A methionine on one helix of an ABM domain-containing protein from Actinomycetes lies at the heart of this binding site, offering a flexible, greasy side chain between a run of acidic residues and a nearby strand. Facing it is a 72-residue minibinder with three helices. All structures and binding outcomes here are computed predictions rather than measurements.

The target: MSTSQQIRGTARITIHEGRLEEFRRLAARCVEIVRAEEPGTLEYAFYLDADGTHWLVHERYRDSAAGLEHMDNIGALMEELSQVCTMTGEVCGTPSPELRAALEAGGVTVYEPADSAW

The starting binder: MSEREREREKERRKRERRKKLLAWAKRLLEEAREALGGEDLSDSELIRAYAEITGNQNAVAHVAYGHLALQQ

Folding the sequences together gives this model.
């Protein structure tokens, strides 16, 4: 089933003091890349709290290959982002060995599917 | 711009981004080894320790992809 291959991720972002404008610029560049080059990224949505200090990104990939393509496409921008925010996250699904290795190496927790109404 | 030209440009952009990602992975490992005194730690152990210390887990996961996957 196609949904059984999907990889979901959540990134939780804390913006460094005074760096919100640069973060917004970098995030916009990420969105442009995803929109233009990543048909396998099914969801890439940014949400923010009232003062823009804490953000969430909800990500959904058709499969592990799409997730790896996203990491490849955005990796250079993640260097710049790491200078303006702290980002942690989790992944839900059953990643391929390659994707799992990258996630675990960075300390991103992988949650396996259990029960769902869908 | 022809479809063939668009595809070549897309591939060129991907190569340039991969090159930058790999360069960053090398710099991060050098920084981590210096900061953590890590002559005894593997590259993977350094990456994980650096992620935990800095709190930038998602960014470091991308670096790990660059180091572990793209260099193969």
């Amino acid at each position: 089933m196609s949904t059984s291959q999907q990889i979901r991720g959540t990134a939780r972002i804390t913006i460094h003091e005074g760096r919100l404008e640069e973060f917004r610029r970098l995030a916009a560049r990420c969105v442009e890349i995803v929109r233009a080059e990543e048909p396998g990224t099914l969801e890439y949505a940014f949400y923010l709290d009232a003062d823009g200090t804490h953000w969430l990104v909800h990500e959904r990939y058709r499969d592990s290959a799409a997730g790896l393509e996203h990491m490849d496409n955005i990796g250079a921008l993640m260097e710049e982002l790491s200078q303006v925010c702290t980002m942690t996250g989790e992944v839900c699904g059953t990643p391929s060995p390659e994707l799992r290795a990258a996630l675990e190496a960075g300390g991103v927790t992988v949650y396996e599917p259990a029960d769902s109404a869908w | 711009m022809s479809e063939r030209e668009r595809e070549r440009e897309k591939e060129r952009r991907k190569r340039e981004r991969r090159k930058k990602l790999l360069a960053w992975a090398k710099r991060l490992l050098e920084e981590a080894r210096e900061a953590l005194g890590g002559e005894d730690l593997s590259d993977s152990e350094l990456i994980r320790a650096y992620a935990e210390i800095t709190g930038n887990q998602n960014a470091v996961a991308h670096v790990a992809y660059g180091h572990l996957a793209l260099q193969q």

That methionine is the target's M78, touched at the outset by the binder's W24, A59 and H62. Basic residues on the binder's first helix pair with the target's E37, E69, D72 and E79, while binder residues 56 to 58 run along the target strand around M87. Each variant is built on the current lead, the best design so far, and compared with it.

What happens when K10H, R17Y and H62M go in together? The variant underperforms the starting design in silico. The binder's R17 had formed a salt bridge with the target's E37, and H62 had rested against the target's M71, G75 and M78. No reliable pose emerges for the variant, so its contacts are unknown and no single swap can be blamed.

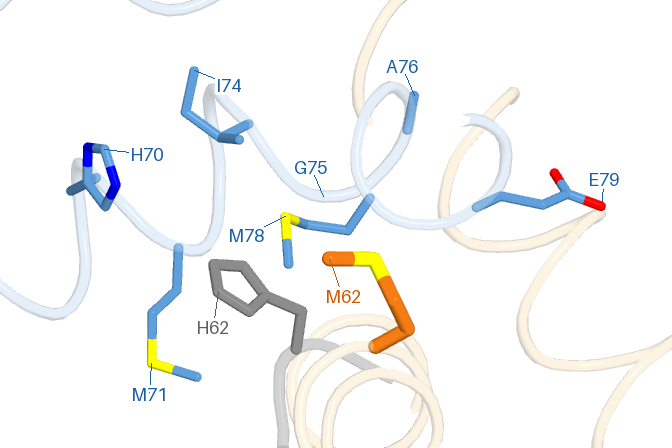
H62M, overlaid on the earlier pose near M71, G75 and M78, with the old side chain gray, the new one orange and target residues blue. In every panel, a dashed line is a polar contact in that particular model; the text follows the consensus of the predictions, so the two can differ.

Does Y65T, on the third helix, make a difference? It performs about level with the current lead in silico and is not kept. Tyrosine covers the target's L68, M71 and D72, whereas threonine reaches only M71. The full ring appears dispensable here, though small contact gains along the binder's first helix may compensate.

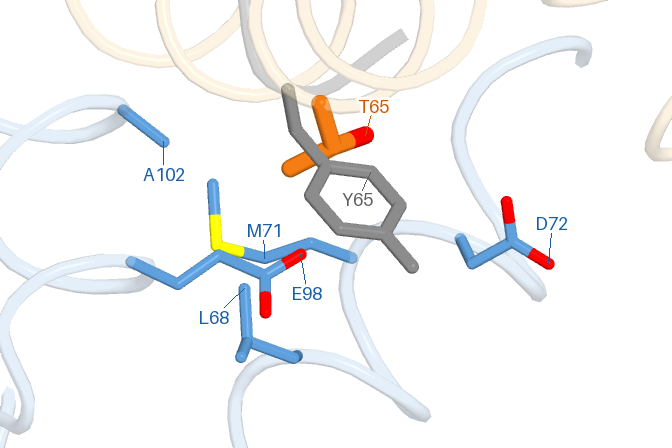
Y65T beside the target's L68, M71 and D72.

How about L70F, farther along that helix? Again the computed result is roughly a tie, and the current lead stays. Leucine only grazes the target's D72 and phenylalanine finds no lasting partner, so the added bulk probably sits outside the interface.

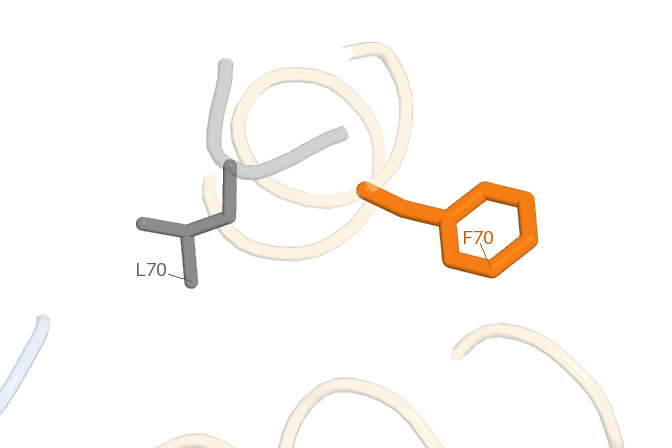
L70F, with the old binder overlaid on the new pose and no target residue near enough to draw.

What comes of combining R13H, L21A and A59V? The trio underperforms in silico. Histidine gives up the salt bridge R13 made with the target's E37. The binder's A21 still touches the target's G75, though its H62 no longer does, and V59 adds the target's S82 to its contact with M78. Lost charge pairing and looser packing are both plausible causes.

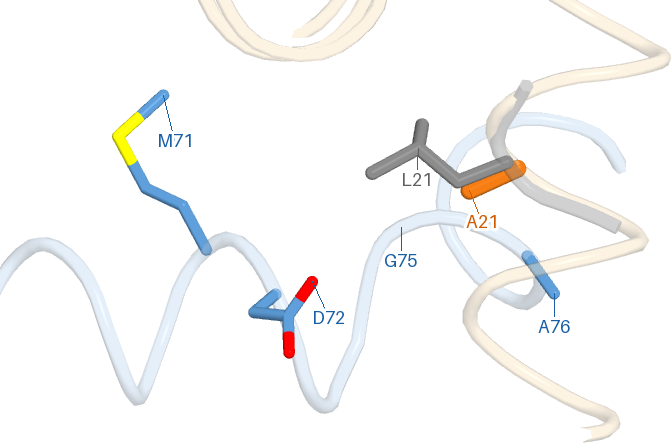
L21A near the target's D72, G75 and A76.

And H62Y by itself? This variant outperforms the starting design in silico and becomes the current lead. Tyrosine keeps histidine's contacts with the target's M71, G75 and M78, extends to I74 and hydrogen bonds to H70. The larger ring likely fills this mostly nonpolar patch better, while its hydroxyl finds a polar partner.

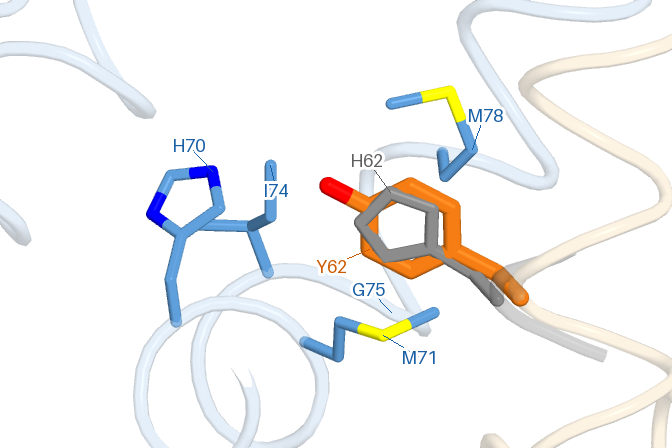
H62Y among the target's H70, M71, I74, G75 and M78.

How does A59Y fare, near the start of the third helix? It underperforms the current lead in silico. Alanine touches just the target's M78, while tyrosine also reaches L81, S82, C85 and M87 and makes backbone hydrogen bonds. However, the binder's N56 loses its bond to the target's C85, and Q57 loses its backbone pairing with M87. The ring seems to win its contacts at its neighbors' expense.

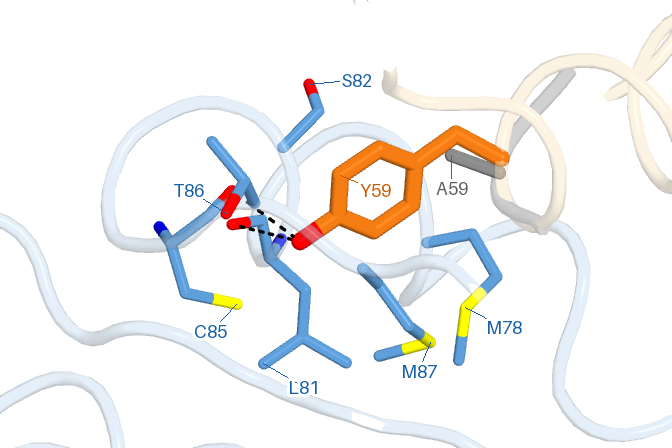
A59Y beside the target's M78, L81, S82, C85 and M87.

What do R18N, N56W and A64W do as a set? They underperform in silico by a wide margin. Shortening R18 removes a salt bridge with the target's D72. In the binder's loop, W56 leans on the target's S82 instead of hydrogen bonding to the backbone of C85 and M87, and W64 settles against the target's A102 and A105. Trading polar anchors for bulk may be the problem, but the swaps cannot be separated.

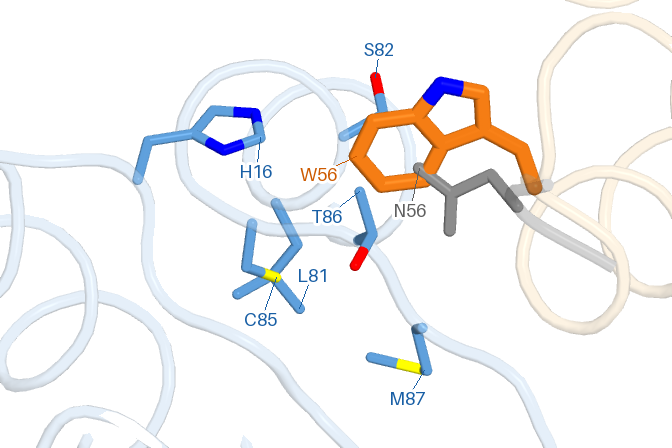
N56W near the target's S82, C85 and M87.

Does a modest change like A61N register? It does, heavily underperforming in silico. Alanine lightly brushes the target's M71, A102, L103, G106 and V108, and asparagine holds no consistent contact. The contacts alone hardly explain so large a drop, though a polar amide may be costly in such tight, nonpolar surroundings.

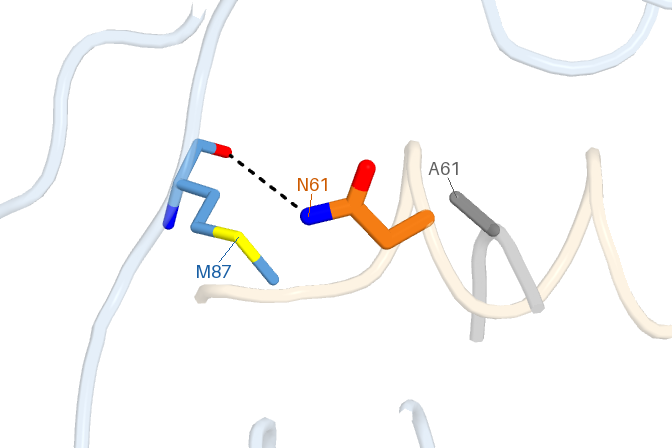
A61N near the target's M87, with the old binder overlaid on the new pose.

What is the effect of Y65R? The variant falls far short of the current lead in silico. Arginine keeps tyrosine's packing on the target's L68 and M71 and forms salt bridges with D72 and E98, but the binder's Y62 slips off the target's G75. Since threonine was tolerated on the starting design, losing the ring is an unlikely explanation. The long, charged side chain may instead disturb the packing nearby.

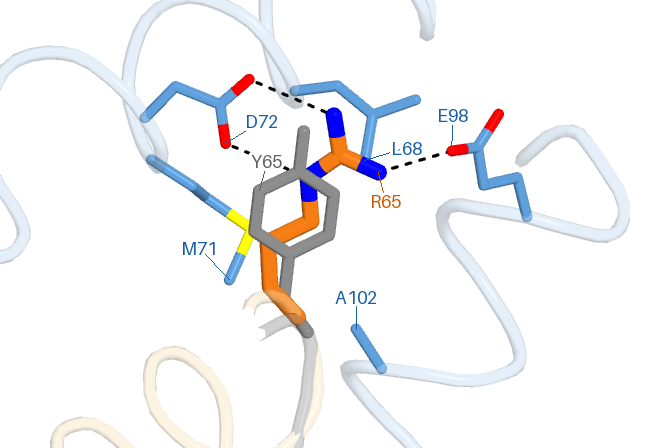
Y65R with the target's L68, M71, D72 and E98.

Where do K14Y, R17Y and Y62I take the design? Together they underperform in silico. The new tyrosines touch the target's N73 and A76 but forfeit salt bridges with E69 and E37. Isoleucine scarcely reaches the target's M78, leaving the rest of the Y62 patch behind. The binder shifts its pose, plausibly because several anchors go at once.

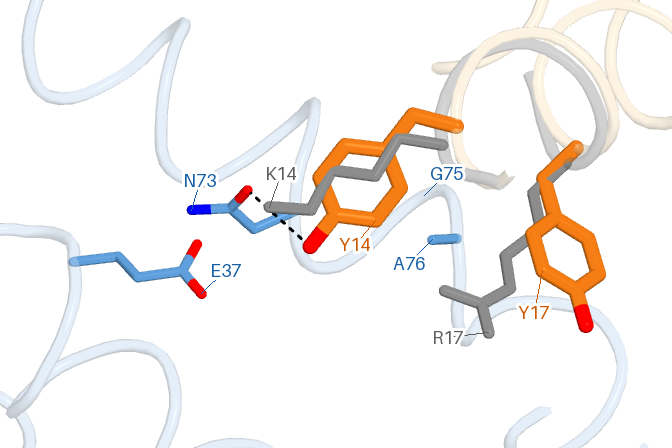
R17Y and K14Y near the target's E37, N73 and A76, with the old binder overlaid on the new pose.

What about Y62D alone? It underperforms the current lead in silico. Aspartate touches the target's M78 and hydrogen bonds to S82, but abandons H70, M71, I74 and G75. The pose moves, and the binder's W24 comes off M78. A short, charged side chain appears unable to stand in for a ring on this patch.

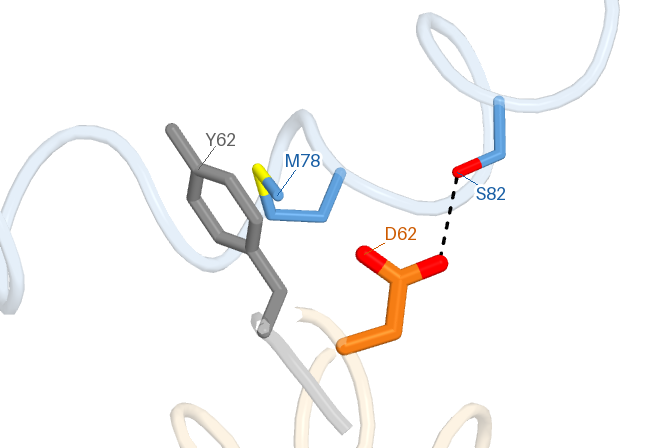
Y62D with the target's M78 and S82, with the old binder overlaid on the new pose.

How does L21A behave without other swaps? In silico, it underperforms badly. Alanine still touches the target's G75, as leucine did, but the binder's Y62 loses that contact, just as H62 did in the earlier variant containing L21A. Glycine leaves a hollow on a helix surface, and bulk at binder position 21 probably helps fill it and support the neighboring ring.

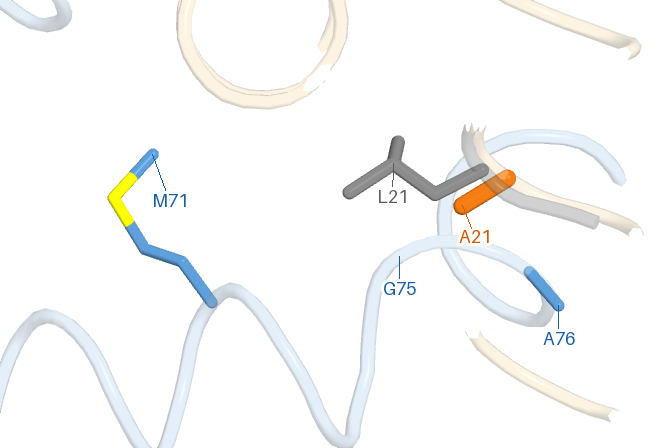
L21A opposite the target's M71, G75 and A76.

How do R13E, V60W and A64L play out? This combination underperforms severely in silico. Reversing the charge of R13 ends its salt bridge with the target's E37. W60 lies on the target's M87 where valine met G106, and L64 lands on M71, G75 and M78, away from alanine's place near A102. The whole binder has shifted, perhaps because the larger side chains do not fit the old pose.

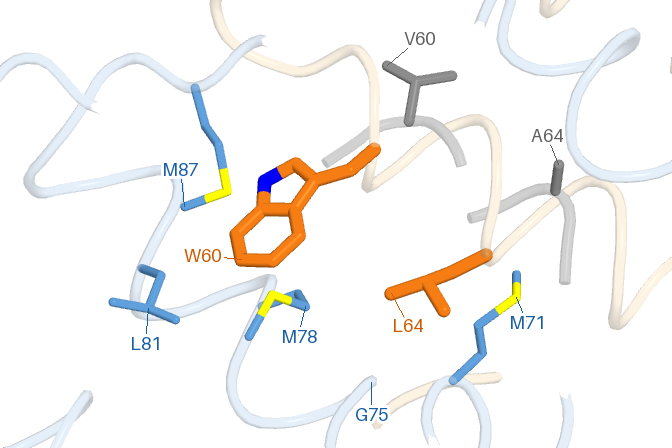
V60W and A64L near the target's M71, G75, M78 and M87, with the old binder overlaid on the new pose.

Does trimming one carbon with Q57N matter? Yes, the variant outperforms in silico and takes over as the current lead. Asparagine retains the backbone pairing with the target's M87, packs against T88 and G107, and hydrogen bonds to the backbone of G89 and G107. The binder's N56 and N58 each give up a backbone bond, but linking the target's strand to its adjacent loop seems worth that price.

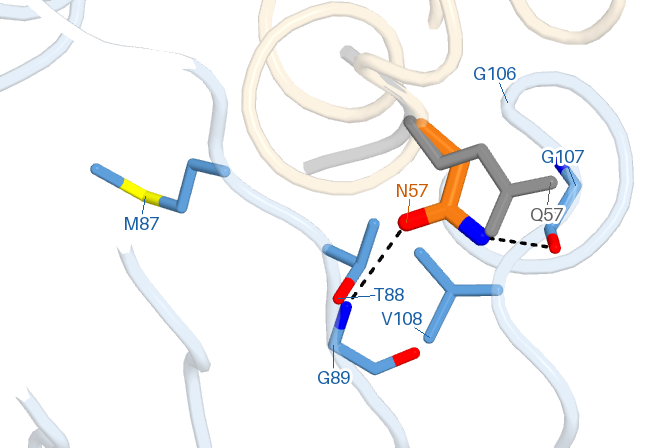
Q57N among the target's M87, T88, G89 and G107.

What follows from N58Y, A59E and A64V? The set underperforms the current lead by a long way in silico. Y58 extends asparagine's reach to the target's A11, E59 and V108, while V64 keeps alanine's partners. The binder's new E59 pushes in beside the target's M78, S82 and M87, and N57 loses its backbone pairing with M87. Crowding at binder position 59 would echo A59Y, though this variant cannot isolate it.

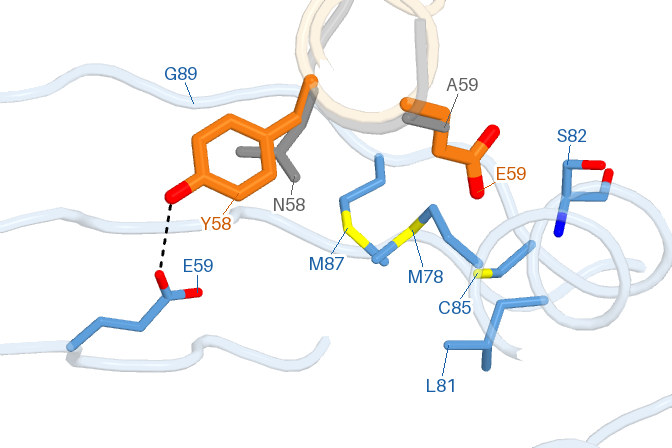
N58Y and A59E near the target's E59, M78, S82, M87 and G89.

Is A59Y any different with N57 in place? Here it underperforms sharply in silico. Tyrosine again spreads from the target's M78 to the stretch from C85 to M87. The binder's N57 loses its backbone bond to M87 and N58 leaves the target's G89, suggesting once more that the ring pries this segment off the strand.

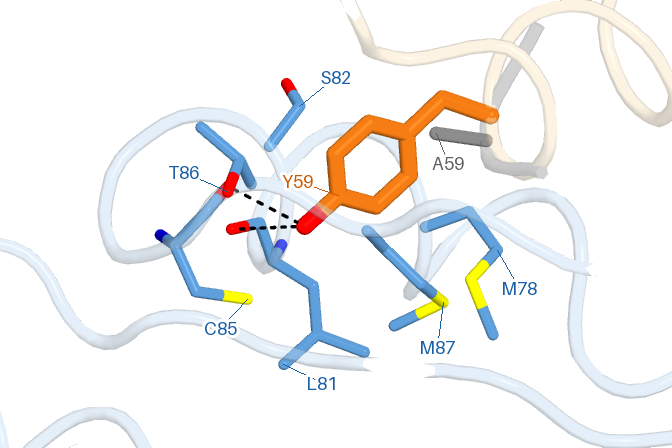
A59Y against the target's M78, S82, C85, T86 and M87.

What happens with L21F, N57Q and N58F together? They outperform in silico, and all three swaps pass into the current lead. F21 covers the target's D72 and A76 as well as G75. F58 preserves the backbone pairing with the target's M87 and adds nonpolar contact with A11 and V108. The restored Q57 now makes the bonds asparagine made to the target's G89 and G107. Broader packing with the backbone bonds intact is a reasonable explanation, but no one swap can claim the gain.

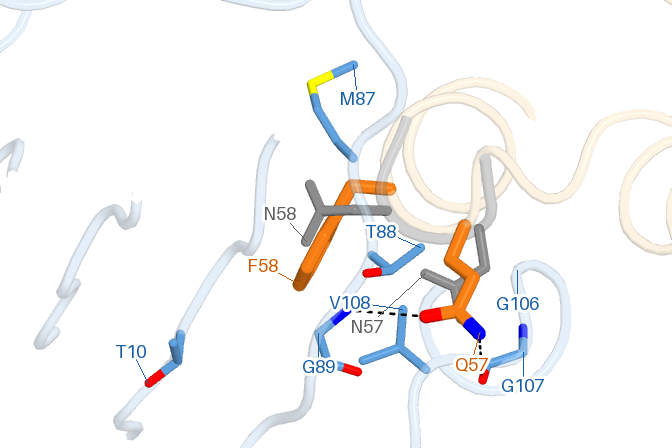
N58F and N57Q with the target's M87, T88, G89, G107 and V108.

And A59Y next to F58? The variant greatly underperforms in silico. Where alanine only skims the target's M78, S82 and M87, tyrosine presses on them and on L81, C85 and T86, and the binder's N56 loses its bond to C85. The Q57N variant shed that bond too and still improved, so crowding or strain probably contributes here.

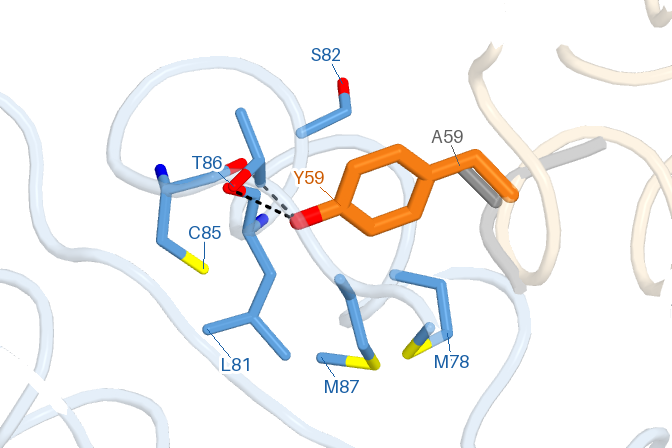
A59Y alongside the target's M78, L81, S82, C85 and M87.

The best design overall therefore carries L21F, N58F and H62Y, with position 57 back at its original glutamine. It far outperforms the starting design in silico, and its interface is predicted with confidence.

Its sequence: MSEREREREKERRKRERRKKFLAWAKRLLEEAREALGGEDLSDSELIRAYAEITGNQFAVAYVAYGHLALQQ

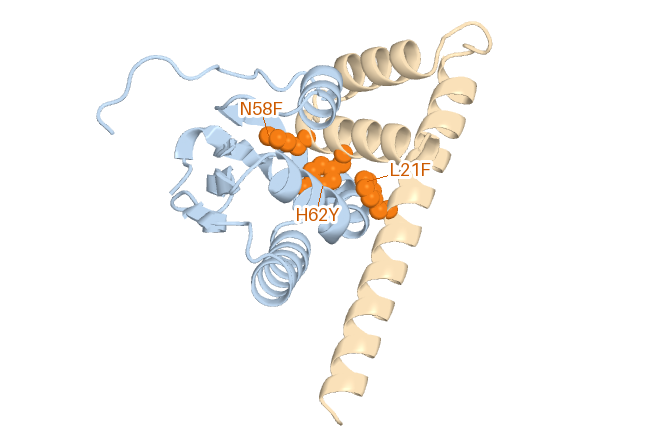
The final complex, with the target pale blue, the binder pale orange and the side chains that differ from the start as orange spheres.

For this target, the predictions favor large nonpolar side chains over the helix bearing M71, G75 and M78. Tyrosine at binder position 62 has the clearest support, position 21 needs bulk such as leucine or phenylalanine, and W24 covers M78. Along the target's strand, they favor a binder that keeps its backbone bonds to M87, with asparagine at 56, an amide at 57 reaching G89 and G107 and, at least in the winning combination, phenylalanine at 58. The best design also keeps the basic K14, R17 and R27 opposite the target's E69, E37 and E79.

The predictions argue for leaving binder positions 59 and 61 as alanine, and against shrinking 21, placing an acid at 62 or putting arginine at 65. Enlarging 60 or 64 and removing the first helix's salt bridges look risky too, though those were tested only in combinations. Extra contacts seem to help only when they leave the helix packing and strand pairing in place.